# Fitting a minibinder to ferredoxin–NADP reductase

A phenylalanine sits in a short stretch of strand, with a second phenylalanine, a leucine and several polar, charged and glycine-containing loops for company. This site belongs to ferredoxin–NADP reductase from Oenococcus oeni, the target of an 81-residue minibinder.

The target sequence: MDNEIFDIAIIGAGPAGLFAQFYAGLRELKTALIEATPRIGGQITALYPEKTILDVAGFLGISGRDLVNELKLQTDLVDSKTFLNSEVTNLKKIASHFEIEINHHASFLAKSVIIASGNGSFSPRKIDVPGSSEAEQSGMLTYLLPGLSEVADKDFAVVGGGNTAVDYAVELIDHDCHVSLIHRRDNFRAMESSVTKLKNSRRTNFLTPMKITGLSPKKEKLEIELQSVPDGAVKRVSVDRLIGGFGFTASSRTINQWEEFPEQFNQGFLTNEAQMTSIAGIFAIGDASIYPGKSDLIATAFGEAPTAINQAVNYFDPDRGGPQHSTSLNKKEVFKHDRIKSRYNS

The starting binder: SEKVTIRIEGDSPEALEKALYEILERALELGGEVYIELEGNELTIEVEGLPKEALERIKELAEKIARETGVKVKIRIKEEK

Predicted complex (target, then binder):
Amino acid sequence: MDNEIFDIAIIGAGPAGLFAQFYAGLRELKTALIEATPRIGGQITALYPEKTILDVAGFLGISGRDLVNELKLQTDLVDSKTFLNSEVTNLKKIASHFEIEINHHASFLAKSVIIASGNGSFSPRKIDVPGSSEAEQSGMLTYLLPGLSEVADKDFAVVGGGNTAVDYAVELIDHDCHVSLIHRRDNFRAMESSVTKLKNSRRTNFLTPMKITGLSPKKEKLEIELQSVPDGAVKRVSVDRLIGGFGFTASSRTINQWEEFPEQFNQGFLTNEAQMTSIAGIFAIGDASIYPGKSDLIATAFGEAPTAINQAVNYFDPDRGGPQHSTSLNKKEVFKHDRIKSRYNS
Amino acid sequence: SEKVTIRIEGDSPEALEKALYEILERALELGGEVYIELEGNELTIEVEGLPKEALERIKELAEKIARETGVKVKIRIKEEK
Repeated sequence: MDNEIFDIAIIGAGPAGLFAQFYAGLRELKTALIEATPRIGGQITALYPEKTILDVAGFLGISGRDLVNELKLQTDLVDSKTFLNSEVTNLKKIASHFEIEINHHASFLAKSVIIASGNGSFSPRKIDVPGSSEAEQSGMLTYLLPGLSEVADKDFAVVGGGNTAVDYAVELIDHDCHVSLIHRRDNFRAMESSVTKLKNSRRTNFLTPMKITGLSPKKEKLEIELQSVPDGAVKRVSVDRLIGGFGFTASSRTINQWEEFPEQFNQGFLTNEAQMTSIAGIFAIGDASIYPGKSDLIATAFGEAPTAINQAVNYFDPDRGGPQHSTSLNKKEVFKHDRIKSRYNS
Repeated sequence: SEKVTIRIEGDSPEALEKALYEILERALELGGEVYIELEGNELTIEVEGLPKEALERIKELAEKIARETGVKVKIRIKEEK
């Protein structure tokens, strides 16, 4: 782990970063995909999941949600690592490698870097009440859904009133959890079908209008102190985990403090035709990149990703040769995937 | 420090997305920290970490977008400690 060196570190798990991770896997490269938020797919796409995208080749219209799902299926076919809730807080050149600092304390090495984070660094908005630091340290307060294979019958609380909180609650209900949904108002501004599903479930407990005023981790449970918004009455509940389902924060300040900070123009990293930035071995794609004639489209980013990957290989392993028409990634394993087998057998 | 809160409401996801990108780009260019939340058809954008003059430029941008796209915009500048 600590002495592991990746071929490529990809910063940002929006559509551009996800496709870059998949393409790198087809080239049999060792990659790390780093995302500051709890979820892949990009925060702007997550806000508008039902928006139809017409300019992705091969699809006669595809929703943002379905596009992210297809990209995730591709990344699941390759041997790569994804680091969620992981903000890149520094980027430093060490000898022939780059050191990528995560959350101000963890780090790893990569031979090259692809910046795919779009408009700045994104991170989840966090709860700030008495006891919240201790609750987060204990693992009882998070901003990411846990692995869902072993969560049946556990008691969760989710706090928030928008799409993120409601989506988290639906996922937990679908995996046989009990969910207390906490919000300062009685109404939720989220997809109507999801809210209706929660209202119809015996596993959902609505704690509204209420706000969290304190958190106390105990040995096996987290105690949540709530205050009724209308009358100030105090209530306490006990859960296995609390998940914050708020919006997200974007800032360029962390990126601006990177020791290796490439030249920018209009908030994009200036790149050449190889997608290389002003710093050799650092590349940019998608909304993170800018160059003459750039179109800020997903289709453009999908073309940029293979270019950046192949030019990164040329940077750190020039004797390997250029891109190939047929990937060396094990095509037999790809054809074993149920969806691909279904297409060939029908 | 001061904070501007911009609430944008509209029926067009394309118009809301365009407004978000424009405001986010300008706020990040100026060095601001931006909070983003969508609740139904209401987009909330809070910008902080900027001097008052820069926050006024963000406000003016949001008002311009409202005129150009027809979305409803409510803007407040509030001092935060």

Every structure and binding outcome here is computed, not measured. At the outset, the prediction cannot place the binder on the target with any confidence.

## L28A/E29A

The L28A/E29A form of the binder is predicted to grip the target less tightly than the starting design. Both mutations trim side chains in the binder's first helix to a methyl group. Neither design has a reliable placement, so contacts cannot explain the decline.

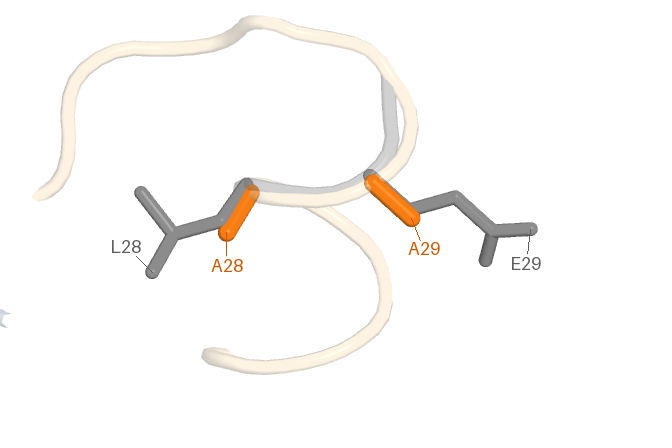
L28A/E29A, with the old binder laid onto the new pose, shows old side chains in gray and new ones in orange, with no target residue (blue in other close-ups) near enough to draw. Here and below, any dashes link polar atoms that lie close in one sampled model; some don't hold up in repeat predictions, and the text doesn't count them.

## Y21L/L38W

Set against the starting design, Y21L/L38W is computed to be weaker. The binder loses a ring in its first helix and gains a large one in its second strand, and its position on the target stays uncertain.

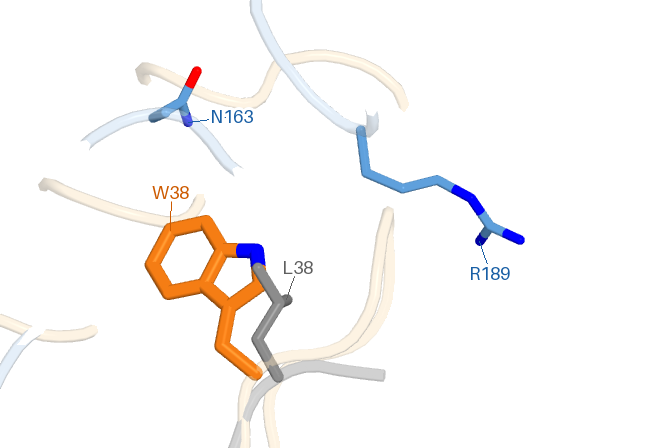
L38W is shown with target N163 and R189, the old binder laid onto the new pose.

## L24Y/L38W

According to the prediction, the L24Y/L38W variant binds worse than the starting design. Two leucines become aromatic, again without a settled binding mode. Tryptophan 38 is common to this variant and the last, but neither tests it alone.

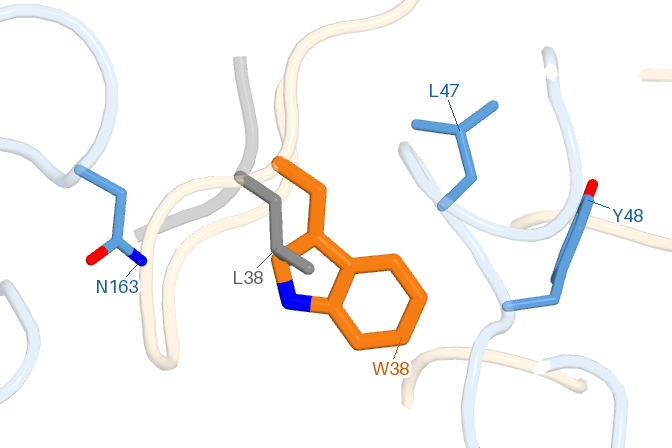
L38W is shown with target L47, Y48 and N163.

## L24N

For L24N, the predicted call is worse. Asparagine is more polar than leucine and less comfortable in a helix, which may matter, though there is no dependable interface to inspect. The starting sequence remains the best design so far.

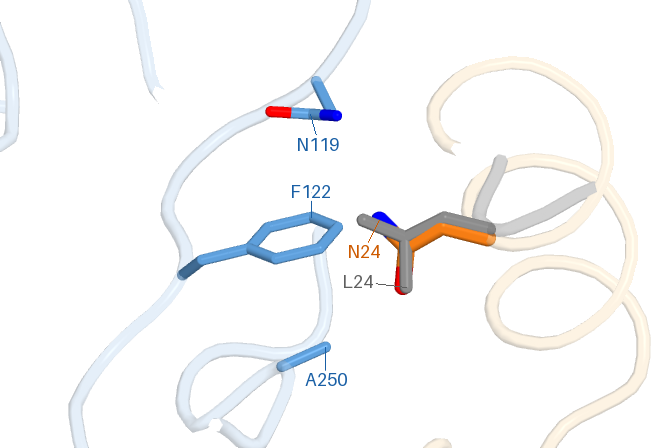
L24N is shown with target N119, F122 and A250, the old binder laid onto the new pose.

## E25R/L38F

With E25R/L38F, predicted binding improves over the starting design, and the binder takes up a definite position. Its F38, in the second strand, rests against target L47, Y48 and N163 and forms a backbone-to-backbone hydrogen bond with N163. Its R25, in the first helix, only grazes target N266, Q267 and D296.

A flat, nonpolar ring plausibly suits that leucine and tyrosine, while arginine removes a negative charge near an aspartate. Either could help, and both mutations are carried forward.

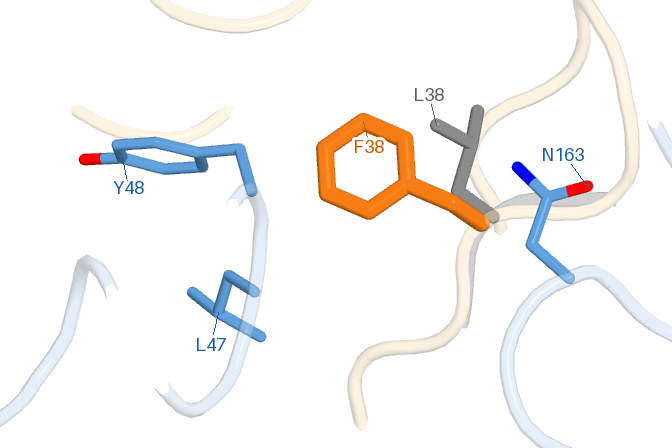
L38F is shown with target L47, Y48 and N163.

## L20Y/L28H/E33M

For the L20Y/L28H/E33M variant, the modelled interface binds far worse than that of the best design so far. Beforehand, binder L28 nestles against target N119, A250 and S251. Binder L20 brushes target L47 and Y48, and binder E33 skims target A250. Afterward, the placement is no longer trustworthy. Giving the most engaged of these positions a polar ring is one possible cause, but the mutations cannot be separated.

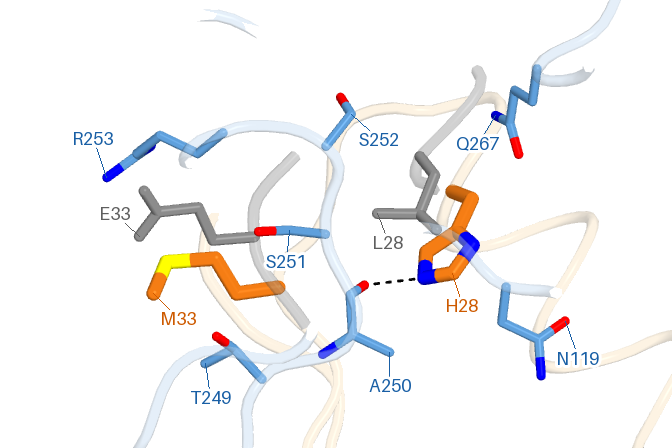
L28H/E33M is shown with target residues including N119, A250, S251 and R253.

## R25E/F38Y

The R25E/F38Y form is expected to grip less tightly than the best design so far, and it loses its defined position. Tyrosine adds a hydroxyl to the ring that lay against target L47 and Y48, where it may be awkward to bury. The return of glutamate near target D296 could also contribute.

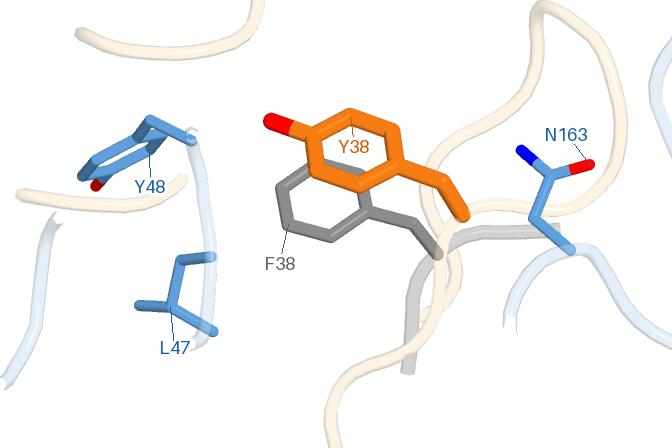
F38Y is shown with target L47, Y48 and N163.

## R25E/F38W/E39D

Compared with the best design so far, R25E/F38W/E39D is predicted to be far weaker, with no clear docking arrangement. Along with the charge reversal at binder position 25, it enlarges F38 and shortens E39, which lay against target R189. Tryptophan may be too bulky here. That fits its earlier appearances, although it always comes with other mutations.

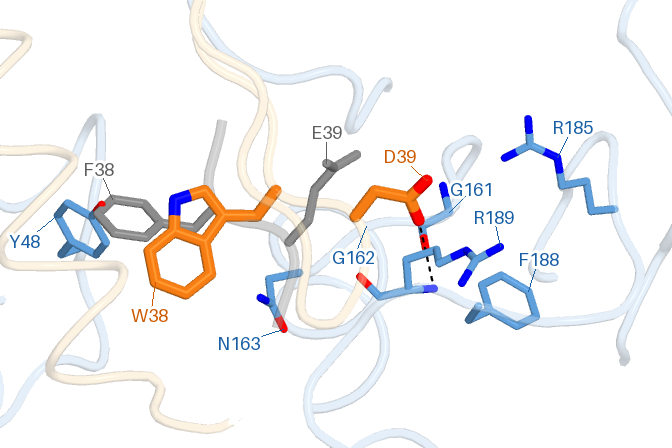
F38W/E39D is shown with target residues including Y48, N163 and R189.

## V34F

According to the prediction, V34F binds about as well as the best design so far. Binder position 34 keeps its backbone hydrogen bond to target A250, and the new ring adds packing on that alanine. Elsewhere, contacts are traded: binder R25 gains a hydrogen bond to target Q267, for example, while binder Y21 loses one to target D296. The gains and losses may cancel, and valine stays.

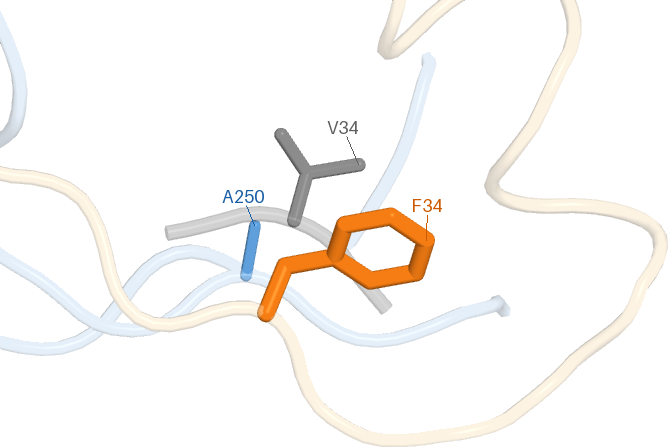
V34F is shown with target A250.

## R25E/E29Y/I36F/T44W

For R25E/E29Y/I36F/T44W, the computed call is better. Binder I36 already touched target L47 and F122 and shared a backbone hydrogen bond with target F248. F36 keeps all of this and also packs against F248, plausibly making a fuller aromatic cluster.

Binder Y29 leans on target Q267 and makes a backbone hydrogen bond to it, where E29 hardly made contact. Binder E25 just grazes target N266, position 44 has no lasting contact before or after, and binder Y21 loses its hydrogen bond to target D296. The credit belongs to the whole set, which joins F38 in the best design so far.

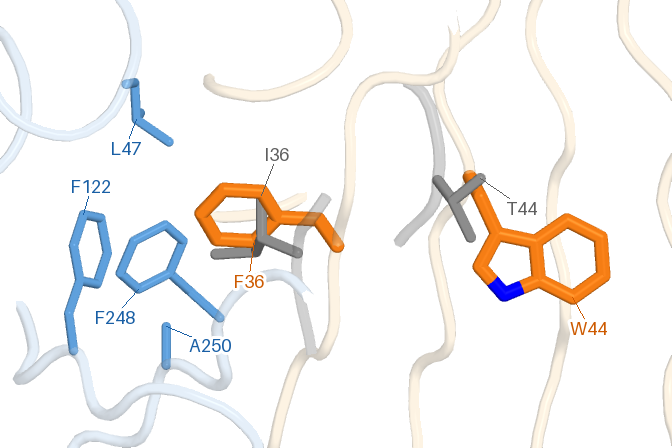
I36F/T44W is shown with target L47, F122, F248 and A250.

## Y21W/E25R/W44Y

With Y21W/E25R/W44Y, modelled binding improves over the best design so far. Binder Y21 only skimmed target L47 and Y48, whereas W21 spreads across target Q43, L47, N119 and F122. The larger ring lets the helix reach the same hydrophobic patch as binder F36, a plausible source of the gain. However, the restored R25 also adds a backbone hydrogen bond to target Q267. Binder Y44 makes no steady contact. All three mutations are kept.

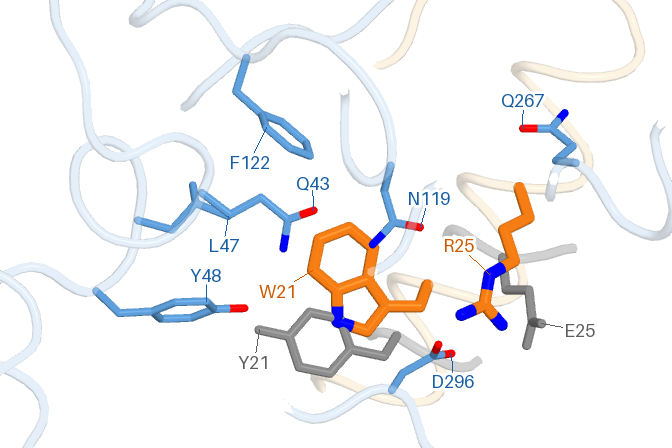
Y21W/E25R is shown with target residues including Q43, L47, N119, F122 and Q267.

## Y35S/G40L

For the Y35S/G40L variant, the interface is predicted to bind far worse, and the binder's placement becomes uncertain. Binder Y35 had covered target R125, G247, F248 and T249 and hydrogen-bonded to the backbone of G247. Serine is too small to span that surface.

Binder G40, in a loop, had made backbone hydrogen bonds with target N163 and R189. Glycine allows backbone shapes that leucine disfavors, so the loop may no longer fit. Either loss could account for the result.

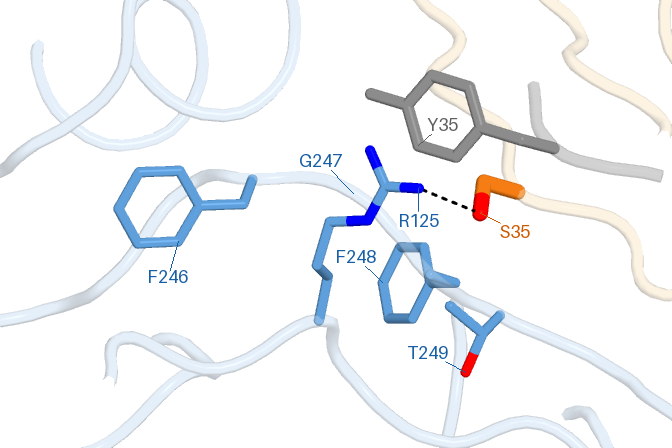
Y35S is shown with target R125, F246, G247, F248 and T249.

## W21R

The W21R form is predicted to grip about as tightly as the best design so far. The binder exchanges tryptophan's broad packing for a hydrogen bond to target Q43 and a salt bridge with target D287. Elsewhere, binder L20 gains contact with target L47, while binder Y29 and F38 lose some packing. Polar contacts seem able to stand in for the ring, but with no clear gain, W21 stays.

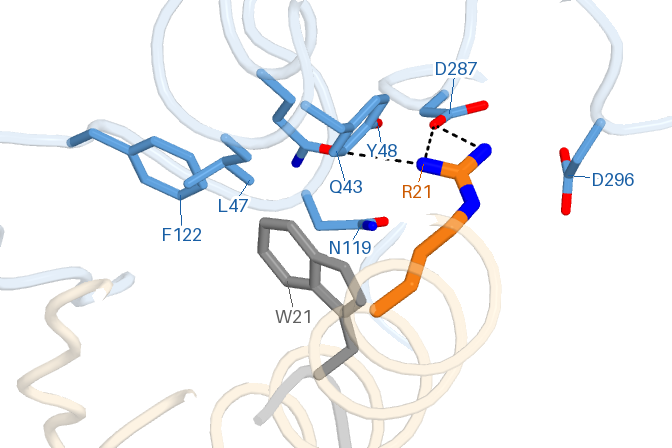
W21R is shown with target residues including Q43, L47, F122 and D287.

## I8F/F36W

Against the best design so far, I8F/F36W is computed to be roughly equivalent. Binder W36 retains the contacts of F36 and extends to target T249 and A250, while position 8 has no steady contact. New salt bridges reach target R189 and R253, but binder W21 loses its packing on target L47, N119 and F122. The two tryptophans may be competing for one patch. Neither mutation is kept.

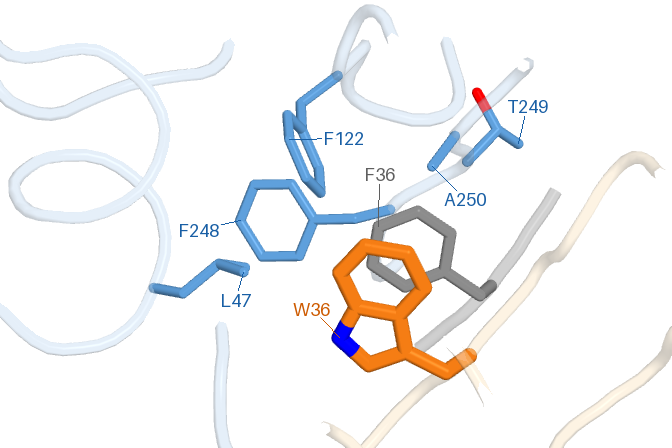
F36W is shown with target L47, F122, F248, T249 and A250.

## I8F/G10A

According to the prediction, I8F/G10A binds much like the best design so far. Neither position, in the binder's first strand and the following loop, holds a contact with the target before or after. Binder R25 picks up hydrogen bonds to the target backbone and W21 slips off target L47, with no evident net benefit. These mutations are left behind.

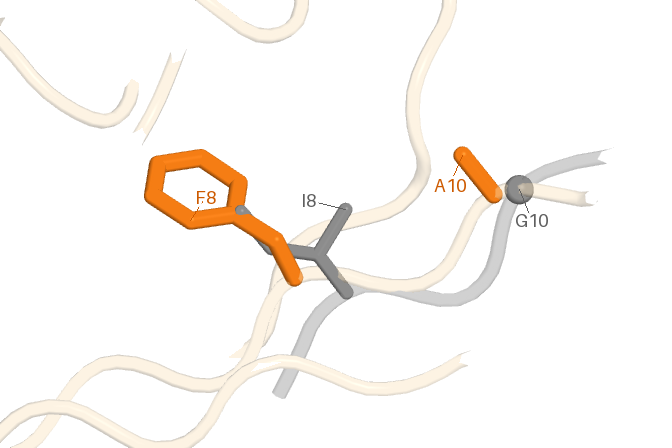
I8F/G10A is shown with no target residue near enough to draw.

## The resulting design

The best design overall is the one reached with Y21W/E25R/W44Y. Relative to the start it carries Y21W/E25R/E29Y/I36F/L38F/T44Y and is predicted to bind far better, though confidence in its interface is only moderate.

Its sequence: SEKVTIRIEGDSPEALEKALWEILRRALYLGGEVYFEFEGNELYIEVEGLPKEALERIKELAEKIARETGVKVKIRIKEEK

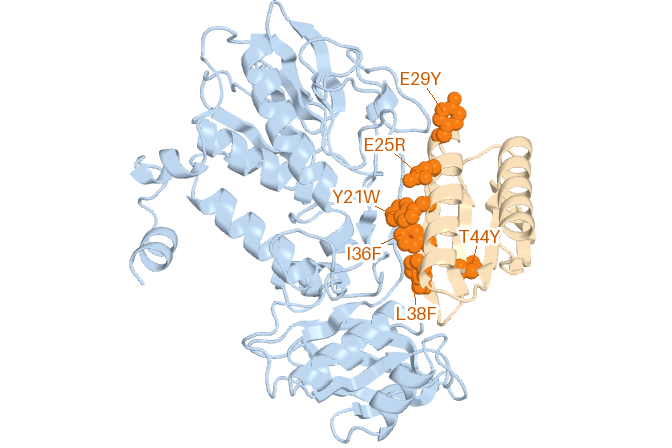
The whole final complex shows the target in pale blue and the binder in pale orange, with side chains that differ from the start as orange spheres.

## What this target wants from a binder

The predictions favor a binder strand anchored through its backbone: positions 34, 36 and 38 hydrogen-bond to target A250, F248 and N163, and the loop glycine at 40 continues to target R189. They favor aromatic side chains along that strand, with tyrosine at 35 over target G247, phenylalanine at 36 against target L47, F122 and F248, and phenylalanine at 38 beside target N163.

On the binder's helix, the favored design has leucine at 28 near target A250, and arginine at 25 and tyrosine at 29 by target Q267. Position 21 does about equally well with tryptophan for packing or arginine for polar contacts. Around this core, binder E17, E42 and E46 form modelled salt bridges with target K51, R189 and R125, though no variant tests them.

The predictions disfavor variants that shrink binder Y35 while replacing G40, substitute L28, or put tyrosine or tryptophan at 38, with the caveat that each comes from combined mutations. Extra bulk at 34 or 36 adds contacts but brings no clear predicted gain in the variants tried.